Substitutions at the interface of an antibody Fv designed against CyaY

The target is the iron-sulfur cluster assembly protein CyaY of Neisseria meningitidis serogroup C: MMTESEFIRASEALFEHIEDQIDENGWDFDCRFAGNVLTIEAGDGTQIIVNRHTPNQELWIAAKSGGYHFAEQNGKWLATRDSRDFYDVLNEALSAASGEAVEIAEL

The starting Fv is: VH: QVQLVQSGAEVKKPGASVKVSCKASGYTFTSYDINWMRQAPGQGLEWMGWISPYSGYTTYADKFQGRVTFTLDTSISTAYMELSRLRSDDTAVYYCARPGDPEFDFVFDYWGQGTLVTVSS VL: DVVMTQSPLSLPVTLGQPASISCRSSQSEVSEILAYFTHWYLQKPGQSPQLLIYLLSNRASGVPDRFSGSGSGTDFTLKISRVEAEDVGVYYCMQGALGPLTFGQGTKLEIK

The predicted pose of the binder on its target:
């Protein structure tokens, strides 16, 4: 559906939004984006990653709470296996990693 | 019980295509992805990609992009892998597999019995 | 792509003795989560692979407690406390955190 350029821009906007939300709310995570991988690291070293796969236009979340992959549908990122919302999965992972309620607002 | 039963061995010429089937039983077919792996004789395992019976969405490993196609027939709980423009180094046993845990996509608890595809001139 | 490097590639073992197989990931920056998404499979002669250890250290259903998995950073280990005849086969580590999914090259365990 998206062009490759549209996917790259959409995913980079999403990653910047995640970083900005974490900074604005003062949650104890360090974010690092390198290549196709956004790494979110809690204060105790627990990692959550969001990995993008441009040829398949997918995002993958790997967290101790679960591993999922997402495709874009009508402006939303939905898990390909069951249509779970990307933000629900991400917020569950962030909250589990920090031990407090963490809610990245949908972009 | 969960079973994945694959189609029988195939012998092909270079340049041909092969279509391997994987019939699932013992579970709700749309609840789990089907992954495809291959193993050349005397070699290790190589992941080829997956298909979601829920969404129909496909992921192909970059190496196979443009040569492999995954399809489904949900009415008979069957997944298919078609590999085109075959070369002799595509000779391998091809496996389908599915996860066991709905929270973790890539932990393969259940494997088909394998399908030998031989490509020779 | 993440490279998973196993050692040794061939492992002859005396029955009843321990065995240890190593797997190393090429990816150091996300090593904590990648370690968690490390799995081990056994392929017995003439059979399909079977899951042994998932999510670093959990034994799959029906796997004897003489098998254990562990690791940290980029280094992962499968241990067999006492090797039995039915343990013969090729052991593969696999990472499931980053696409494409990648397997180690395999370790062939044999009884000597």
């Amino acid at each position: 559906m998206m062009t490759e350029s549209e996917f790259i821009r959409a995913s980079e906007a999403l990653f910047e939004h995640i970083e900005d939300q974490i900074d604005e709310n003062g949650w104890d995570f360090d974010c690092r984006f390198a290549g196709n991988v956004l790494t979110i690291e809690a204060g105790d070293g627990t990692q959550i990653i969001v990995n993008r796969h441009t040829p398949n236009q997918e995002l993958w979340i790997a967290a101790k709470s679960g591993g999922y992959h997402f495709a874009e549908q009508n402006g939303k990122w939905l898990a390909t296996r069951d249509s779970r919302d990307f933000y629900d999965v991400l917020n569950e992972a962030l909250s589990a990693a920090s031990g407090e309620a963490v809610e990245i607002a949908e972009l | 019980q969960v079973q994945l039963v694959q189609s029988g061995a195939e012998v092909k010429k270079p340049g041909a295509s092969v279509k391997v089937s994987c019939k699932a039983s013992g579970y709700t077919f749309t609840s789990y992805d089907i992954n495809w792996m291959r193993q050349a004789p005397g070699q290790g395992l190589e992941w080829m990609g997956w298909i979601s019976p829920y969404s129909g969405y496909t992921t192909y490993a970059d190496k196979f992009q443009g040569r492999v196609t995954f399809t489904l027939d949900t009415s008979i709980s069957t997944a298919y892998m078609e590999l085109s423009r075959l070369r002799s180094d595509d000779t391998a046993v091809y496996y389908c597999a599915r996860p066991g845990d709905p929270e973790f996509d890539f932990v393969f608890d259940y494997w088909g019995q394998g399908t030998l595809v031989t490509v020779s001139s | 792509d993440v490279v998973m490097t196993q050692s040794p590639l061939s492992l002859p073992v005396t029955l009843g003795q321990p065995a240890s197989i190593s797997c190393r990931s090429s990816q150091s920056e996300v090593s904590e989560i990648l370690a968690y998404f490390t799995h081990w499979y056994l392929q017995k002669p003439g059979q399909s692979p079977q899951l042994l250890i998932y999510l670093l250290s959990n034994r799959a259903s029906g796997v004897p407690d003489r098998f254990s998995g562990s690791g940290s950073g980029t280094d992962f280990t499968l241990k067999i406390s006492r090797v039995e005849a039915e343990d013969v086969g090729v052991y593969y580590c696999m990472q499931g955190a980053l696409g494409p999914l990648t397997f180690g090259q395999g370790t062939k365990l044999e009884i000597k």

The site spans a strand surface that includes I49, W60 and H69, together with the loops at K64–S65 and T80–S83. Binder residues are marked VH or VL, unmarked residues belong to CyaY, and numbering is sequential along each chain. All structures and binding effects described here are computed, not measured. Each design derives from the parent sequence, the best so far, which is replaced only by an improvement.

The design with VH P102W + F104L + D105T and VL G99Y is a weaker predicted binder than the parent sequence. VL Y99 gains hydrogen bonds to E58 and H69, but VH L104 gives up the phenylalanine's packing against S65 and G66, and VH T105 loses the salt bridge to R81. Either the CDR-H3 changes or the added bulk could be responsible.

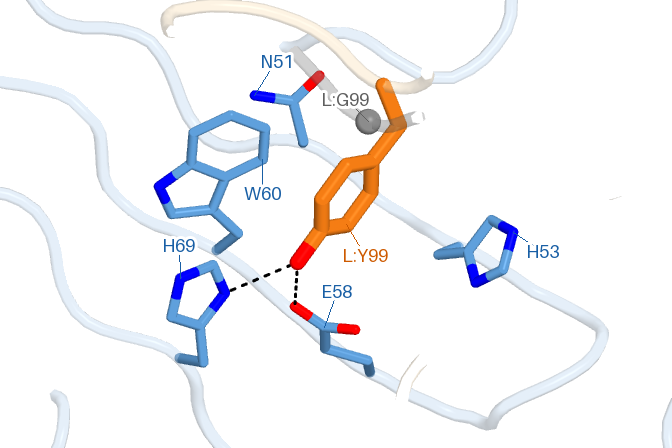
VL G99Y near H53, E58, W60 and H69, with the old side chain gray, the new one orange and target residues blue. Throughout, dashed lines are the polar contacts of just the one model drawn; some don't hold up in repeat predictions, and the text doesn't count them.

Against the parent sequence, VH S31E + Y57L + D105N with VL E32T loses on predicted affinity. VH L57 keeps only T80 of the tyrosine's partners, while VH N105 and VL T32 forfeit salt bridges to R81 and K64, respectively. VH E31 stays peripheral and seems to offer no compensation.

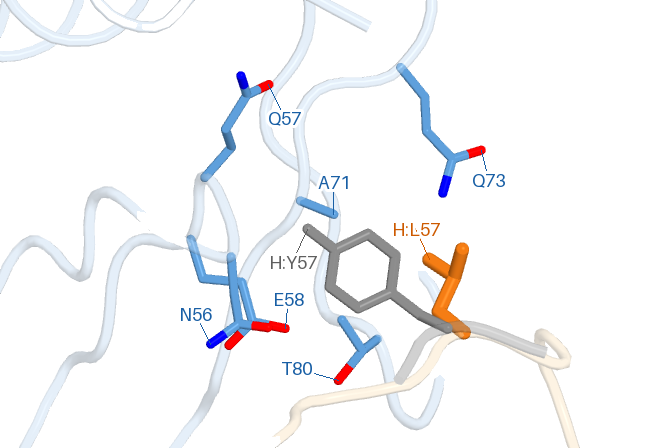
VH Y57L near N56, E58, A71 and T80.

Carrying VH T58Y and VL V30L, the binder is expected to attach less firmly. VH Y58 only grazes N56 and E58, and VL L30 meets T39 and I49 as valine does. The cost may be indirect, since neighbouring VH Y57 loses its hydrogen bond to N56 and VL I33 its contact with I49.

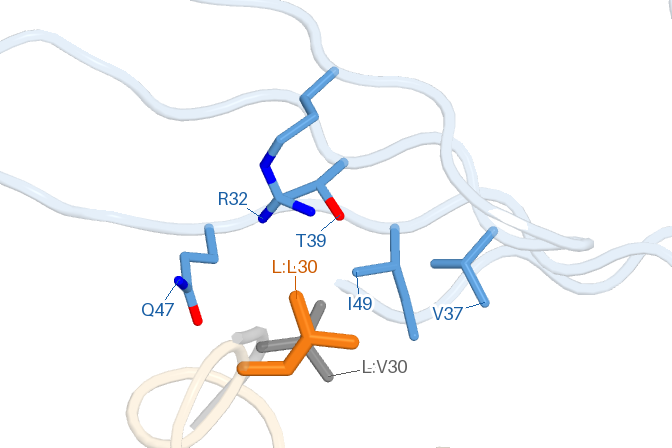
VL V30L near V37, T39 and I49.

VH E103D is predicted to preserve the affinity of the parent sequence. The shorter acid keeps both the backbone pairing with G67 and the hydrogen bond to Y68, so side-chain length seems to matter little here. The substitution is not retained.

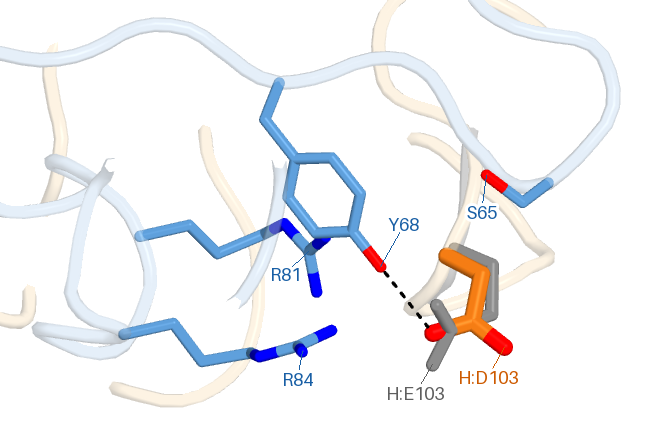
VH E103D near S65, Y68, R81 and R84.

The computed outcome of VH P102D is an improvement in binding. Both residues bond to R81 through the backbone, but the adjacent VH E103 now packs against Y68 and forms a salt bridge with R84, while VH F104 reaches K64. Removing proline may let the loop settle differently. This design becomes the parent sequence.

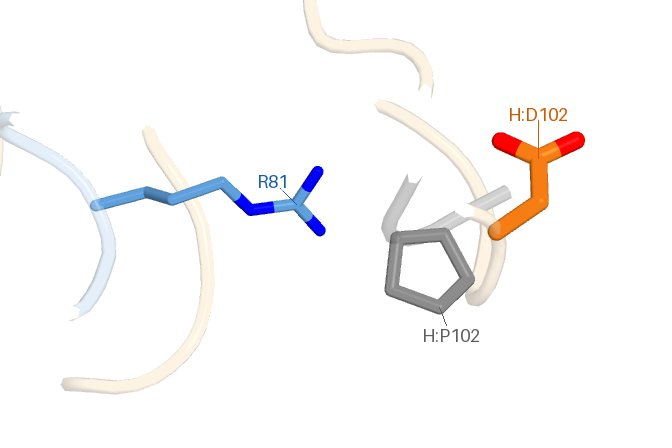
VH P102D beside R81.

The VL E29D variant should bind about as well as the parent sequence. Aspartate trades the salt bridge to R32 for a backbone hydrogen bond to the same residue and keeps the one to Q47. The exchange appears even, and glutamate stays.

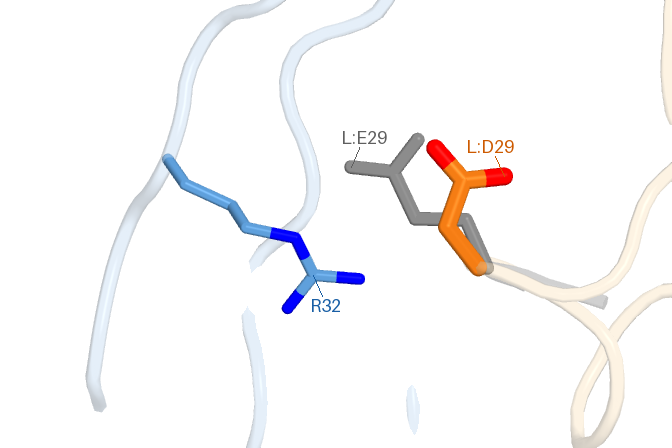
VL E29D beside R32.

The design with VH T59Y + D102P + E103R and VL V30F is a stronger predicted binder and becomes the parent sequence. VH Y59 exchanges threonine's hydrogen bond to E58 for one to H53 and lies against H53, N56 and W60, a partly aromatic patch suited to a ring. VL F30 covers hydrophobic V37 and I49. These gains plausibly outweigh the Y68 and R84 contacts lost by VH R103, which keeps only its backbone pairing with G67.

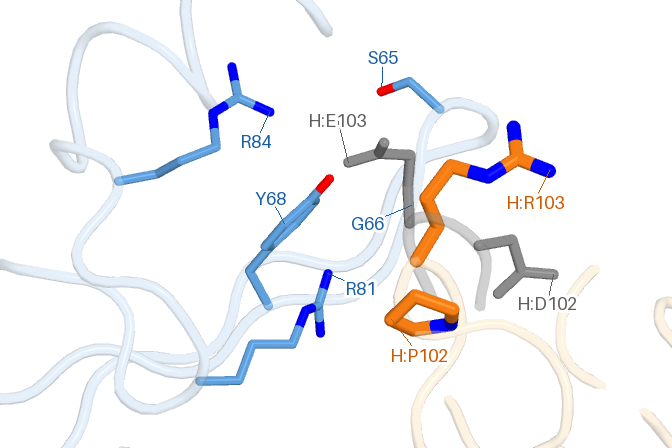
VH D102P + E103R near Y68, R81 and R84.

Against the parent sequence, VH S55N + Y59T loses on modelled affinity. VH N55 still bonds to the backbone of T80 but no longer packs against that residue, and VH T59 returns to E58 at the expense of H53 and W60. Either loss could contribute.

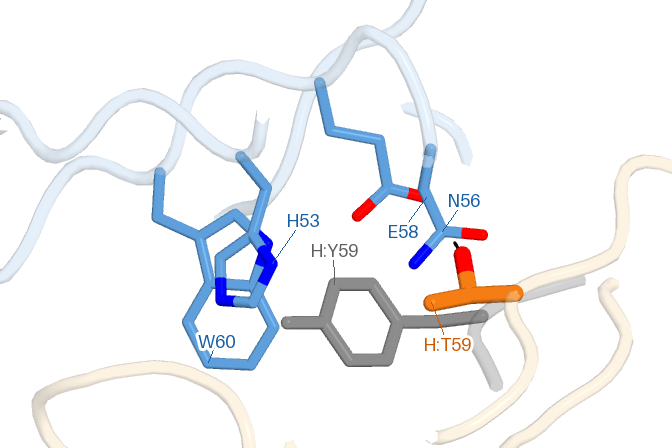
VH Y59T near H53, N56, E58 and W60.

Carrying VH Y59T + F106L and VL E32N + I33Y, the binder is expected to attach far less firmly. The replaced VH rings both contact W60, while the VL pair holds Q47 and K64. The new complex cannot be modelled reliably, so its contacts offer no explanation, although disturbing both regions at once is a plausible cause.

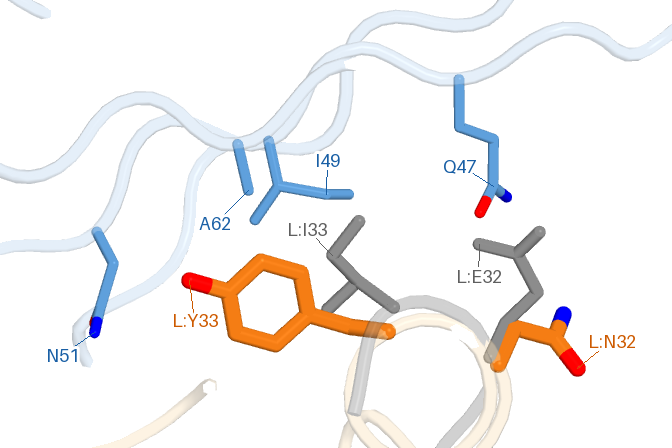
VL E32N + I33Y near Q47, I49, N51 and A62, with the old binder laid onto the new pose.

VH P102D, applied to the present parent sequence, is predicted to reduce affinity. The backbone bond to R81 persists, but VH S55 loses T80 and VH D105 loses its hydrogen bond to H69. The earlier benefit may have depended on VH E103 reaching R84, a pairing that the arginine now at that position cannot make.

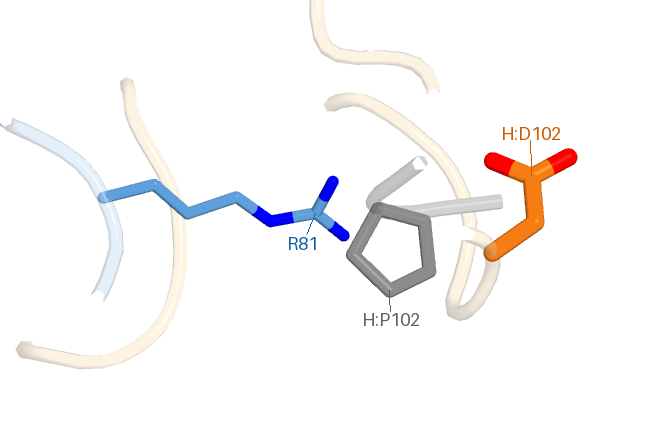
VH P102D beside R81.

The computed outcome of VH Y54K + Y59T with VL E29L + F30V is a large loss of binding. VH K54 merely brushes R81, whereas tyrosine lies along R81–S83 and bonds to S83. VL L29 cannot form the salt bridge to R32, and the two reversions remove ring contacts with H53, W60 and V37. The damage is probably cumulative.

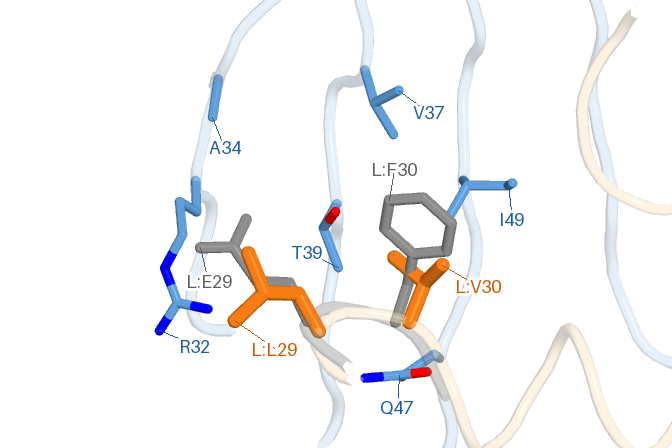
VL E29L + F30V near R32, V37, T39 and I49.

With VH Y59T alone, the Fv should bind less tightly than the parent sequence. Threonine recovers its hydrogen bond to E58 but reaches neither H53 nor W60. This comparison isolates the tyrosine's benefit and suggests that broad coverage is worth more here than the bond to E58.

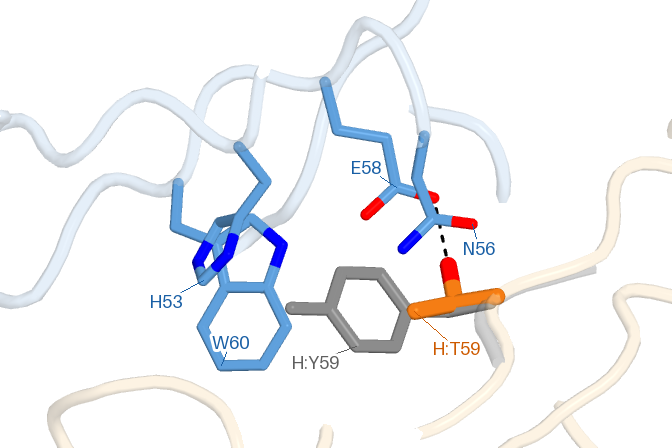
VH Y59T among H53, N56, E58 and W60.

The design with VH Y54L + Y59T and VL F30L + L98F is a far weaker predicted binder. VH L54 retains only D82, VH T59 again leaves H53 and W60, and VL L30 makes no lasting contact. VL F98 adds V37, apparently too little to make up for the rings removed.

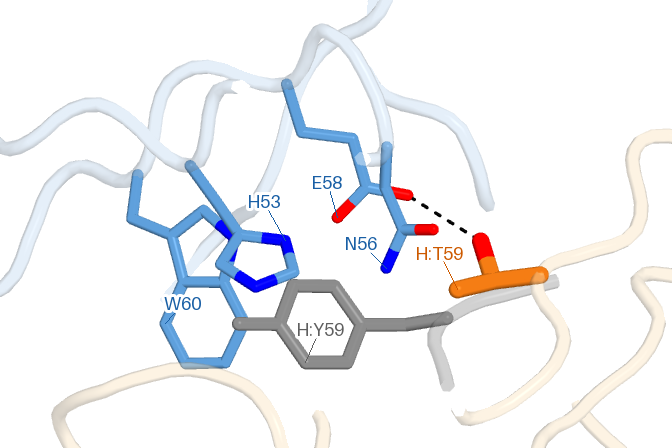
VH Y59T with H53, N56, E58 and W60.

Against the parent sequence, VH Y57S + D105E + F106D with VL F30P loses on predicted affinity. VH E105 reproduces the aspartate's contacts, but VH D106 abandons W60 and H69, whose rings probably suit phenylalanine better than a carboxylate. VH S57 also loses A71 and VL P30 loses V37, so the cost cannot be assigned to one substitution.

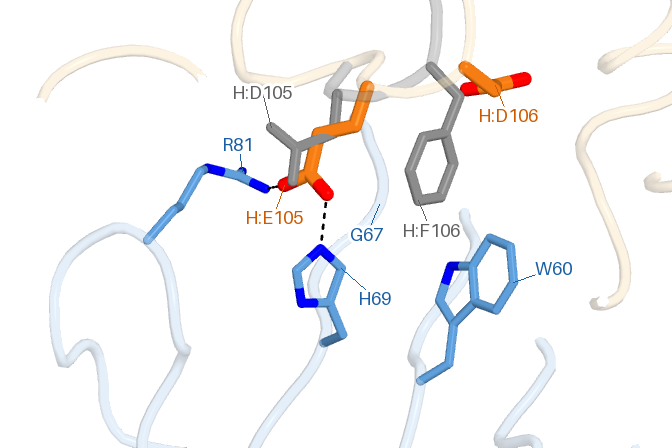
VH D105E + F106D near W60, G67, H69 and R81.

Carrying VH S52Q + Y54F, the binder is expected to attach less firmly. VH Q52 rests against R81 instead of bonding to the T80 backbone. VH F54 keeps R81 and D82 but, lacking the hydroxyl, loses S83. This target loop thus seems to reward well-placed hydroxyls as well as packing.

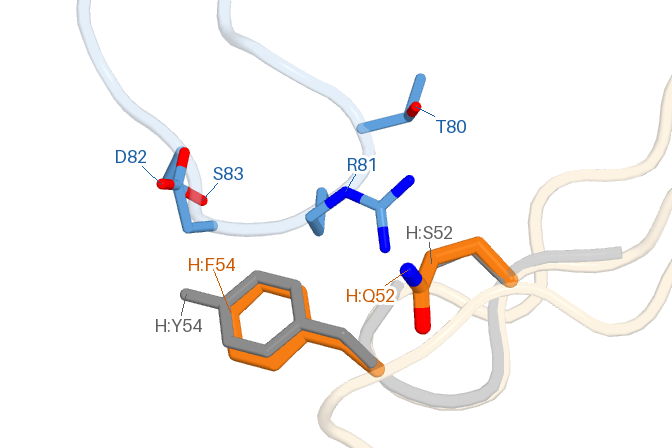
VH S52Q + Y54F beside T80, R81, D82 and S83.

VL A97W is predicted to reduce affinity sharply relative to the parent sequence. Alanine sits just within reach of I49, W60 and A62. Tryptophan packs against I49 and A62, but VH W50 loses E58 and T80, and VH Y54 loses its bond to S83. The indole may be too large for the space, shifting the whole Fv.

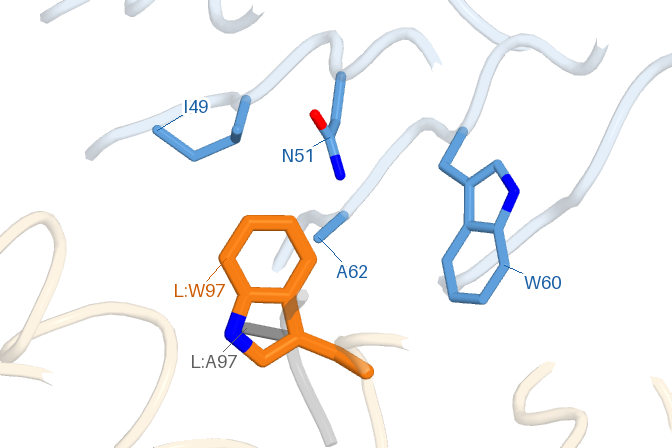
VL A97W near I49, N51, W60 and A62.

The computed outcome of VH D105P with VL G99P is an improvement in binding, and both are retained. VH P105 gives up H69 and the R81 salt bridge to rest on W60 and G67, while VL P99 packs against W60, which glycine scarcely reaches. VL A97 also gains a backbone hydrogen bond to W60. Nonpolar enclosure of this tryptophan and stiffer loops could both help, though neither proline is tested alone.

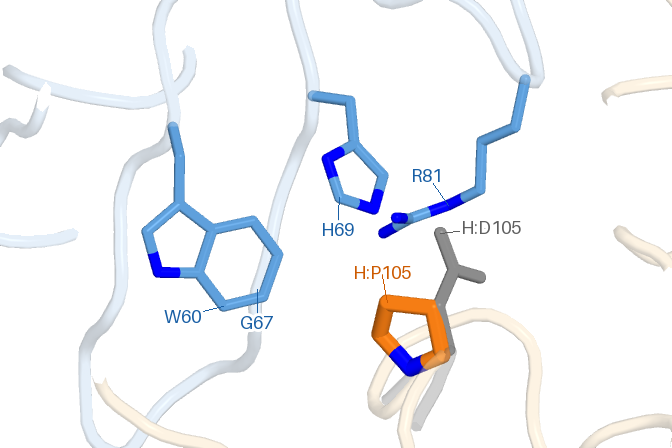
VH D105P near W60, G67, H69 and R81.

The best design overall carries VH T59Y + E103R + D105P and VL V30F + G99P, and is predicted, with a confidently modelled interface, to bind far better than the starting Fv: VH: QVQLVQSGAEVKKPGASVKVSCKASGYTFTSYDINWMRQAPGQGLEWMGWISPYSGYTYYADKFQGRVTFTLDTSISTAYMELSRLRSDDTAVYYCARPGDPRFPFVFDYWGQGTLVTVSS VL: DVVMTQSPLSLPVTLGQPASISCRSSQSEFSEILAYFTHWYLQKPGQSPQLLIYLLSNRASGVPDRFSGSGSGTDFTLKISRVEAEDVGVYYCMQGALPPLTFGQGTKLEIK

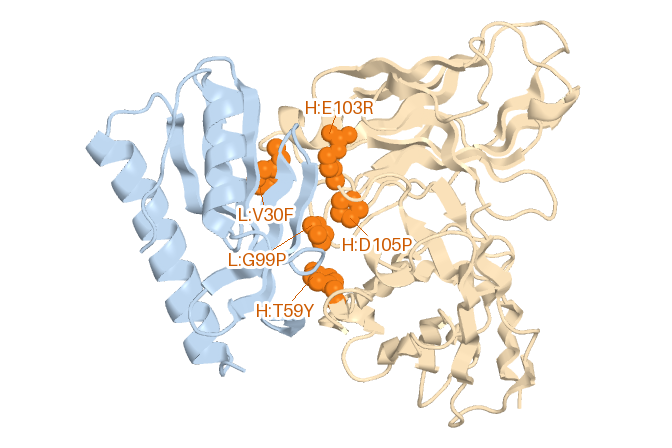
The final complex, with CyaY pale blue, the Fv pale orange and side chains that differ from the start as orange spheres.

The predictions favor aromatic coverage across this site. The clearest case is tyrosine at VH 59, against H53 and N56. Combined substitutions also support serine at VH 52 and tyrosines at VH 54 and VH 57 along the T80–S83 loop, phenylalanine at VL 30 over V37 and I49, and phenylalanine at VH 106 with prolines at VH 105 and VL 99 around W60. VL E32 and VL I33 supply an acid for K64 and a hydrophobic side chain for I49 and A62, whereas VH 103 pairs with G67 through its backbone with either charge.

The predictions disfavor a bulky residue at VL 97, shrinking the interface aromatics, and removing the hydroxyls that face T80 and S83. They also caution against transferring a substitution between backgrounds, since VH P102D helps one parent sequence and harms another.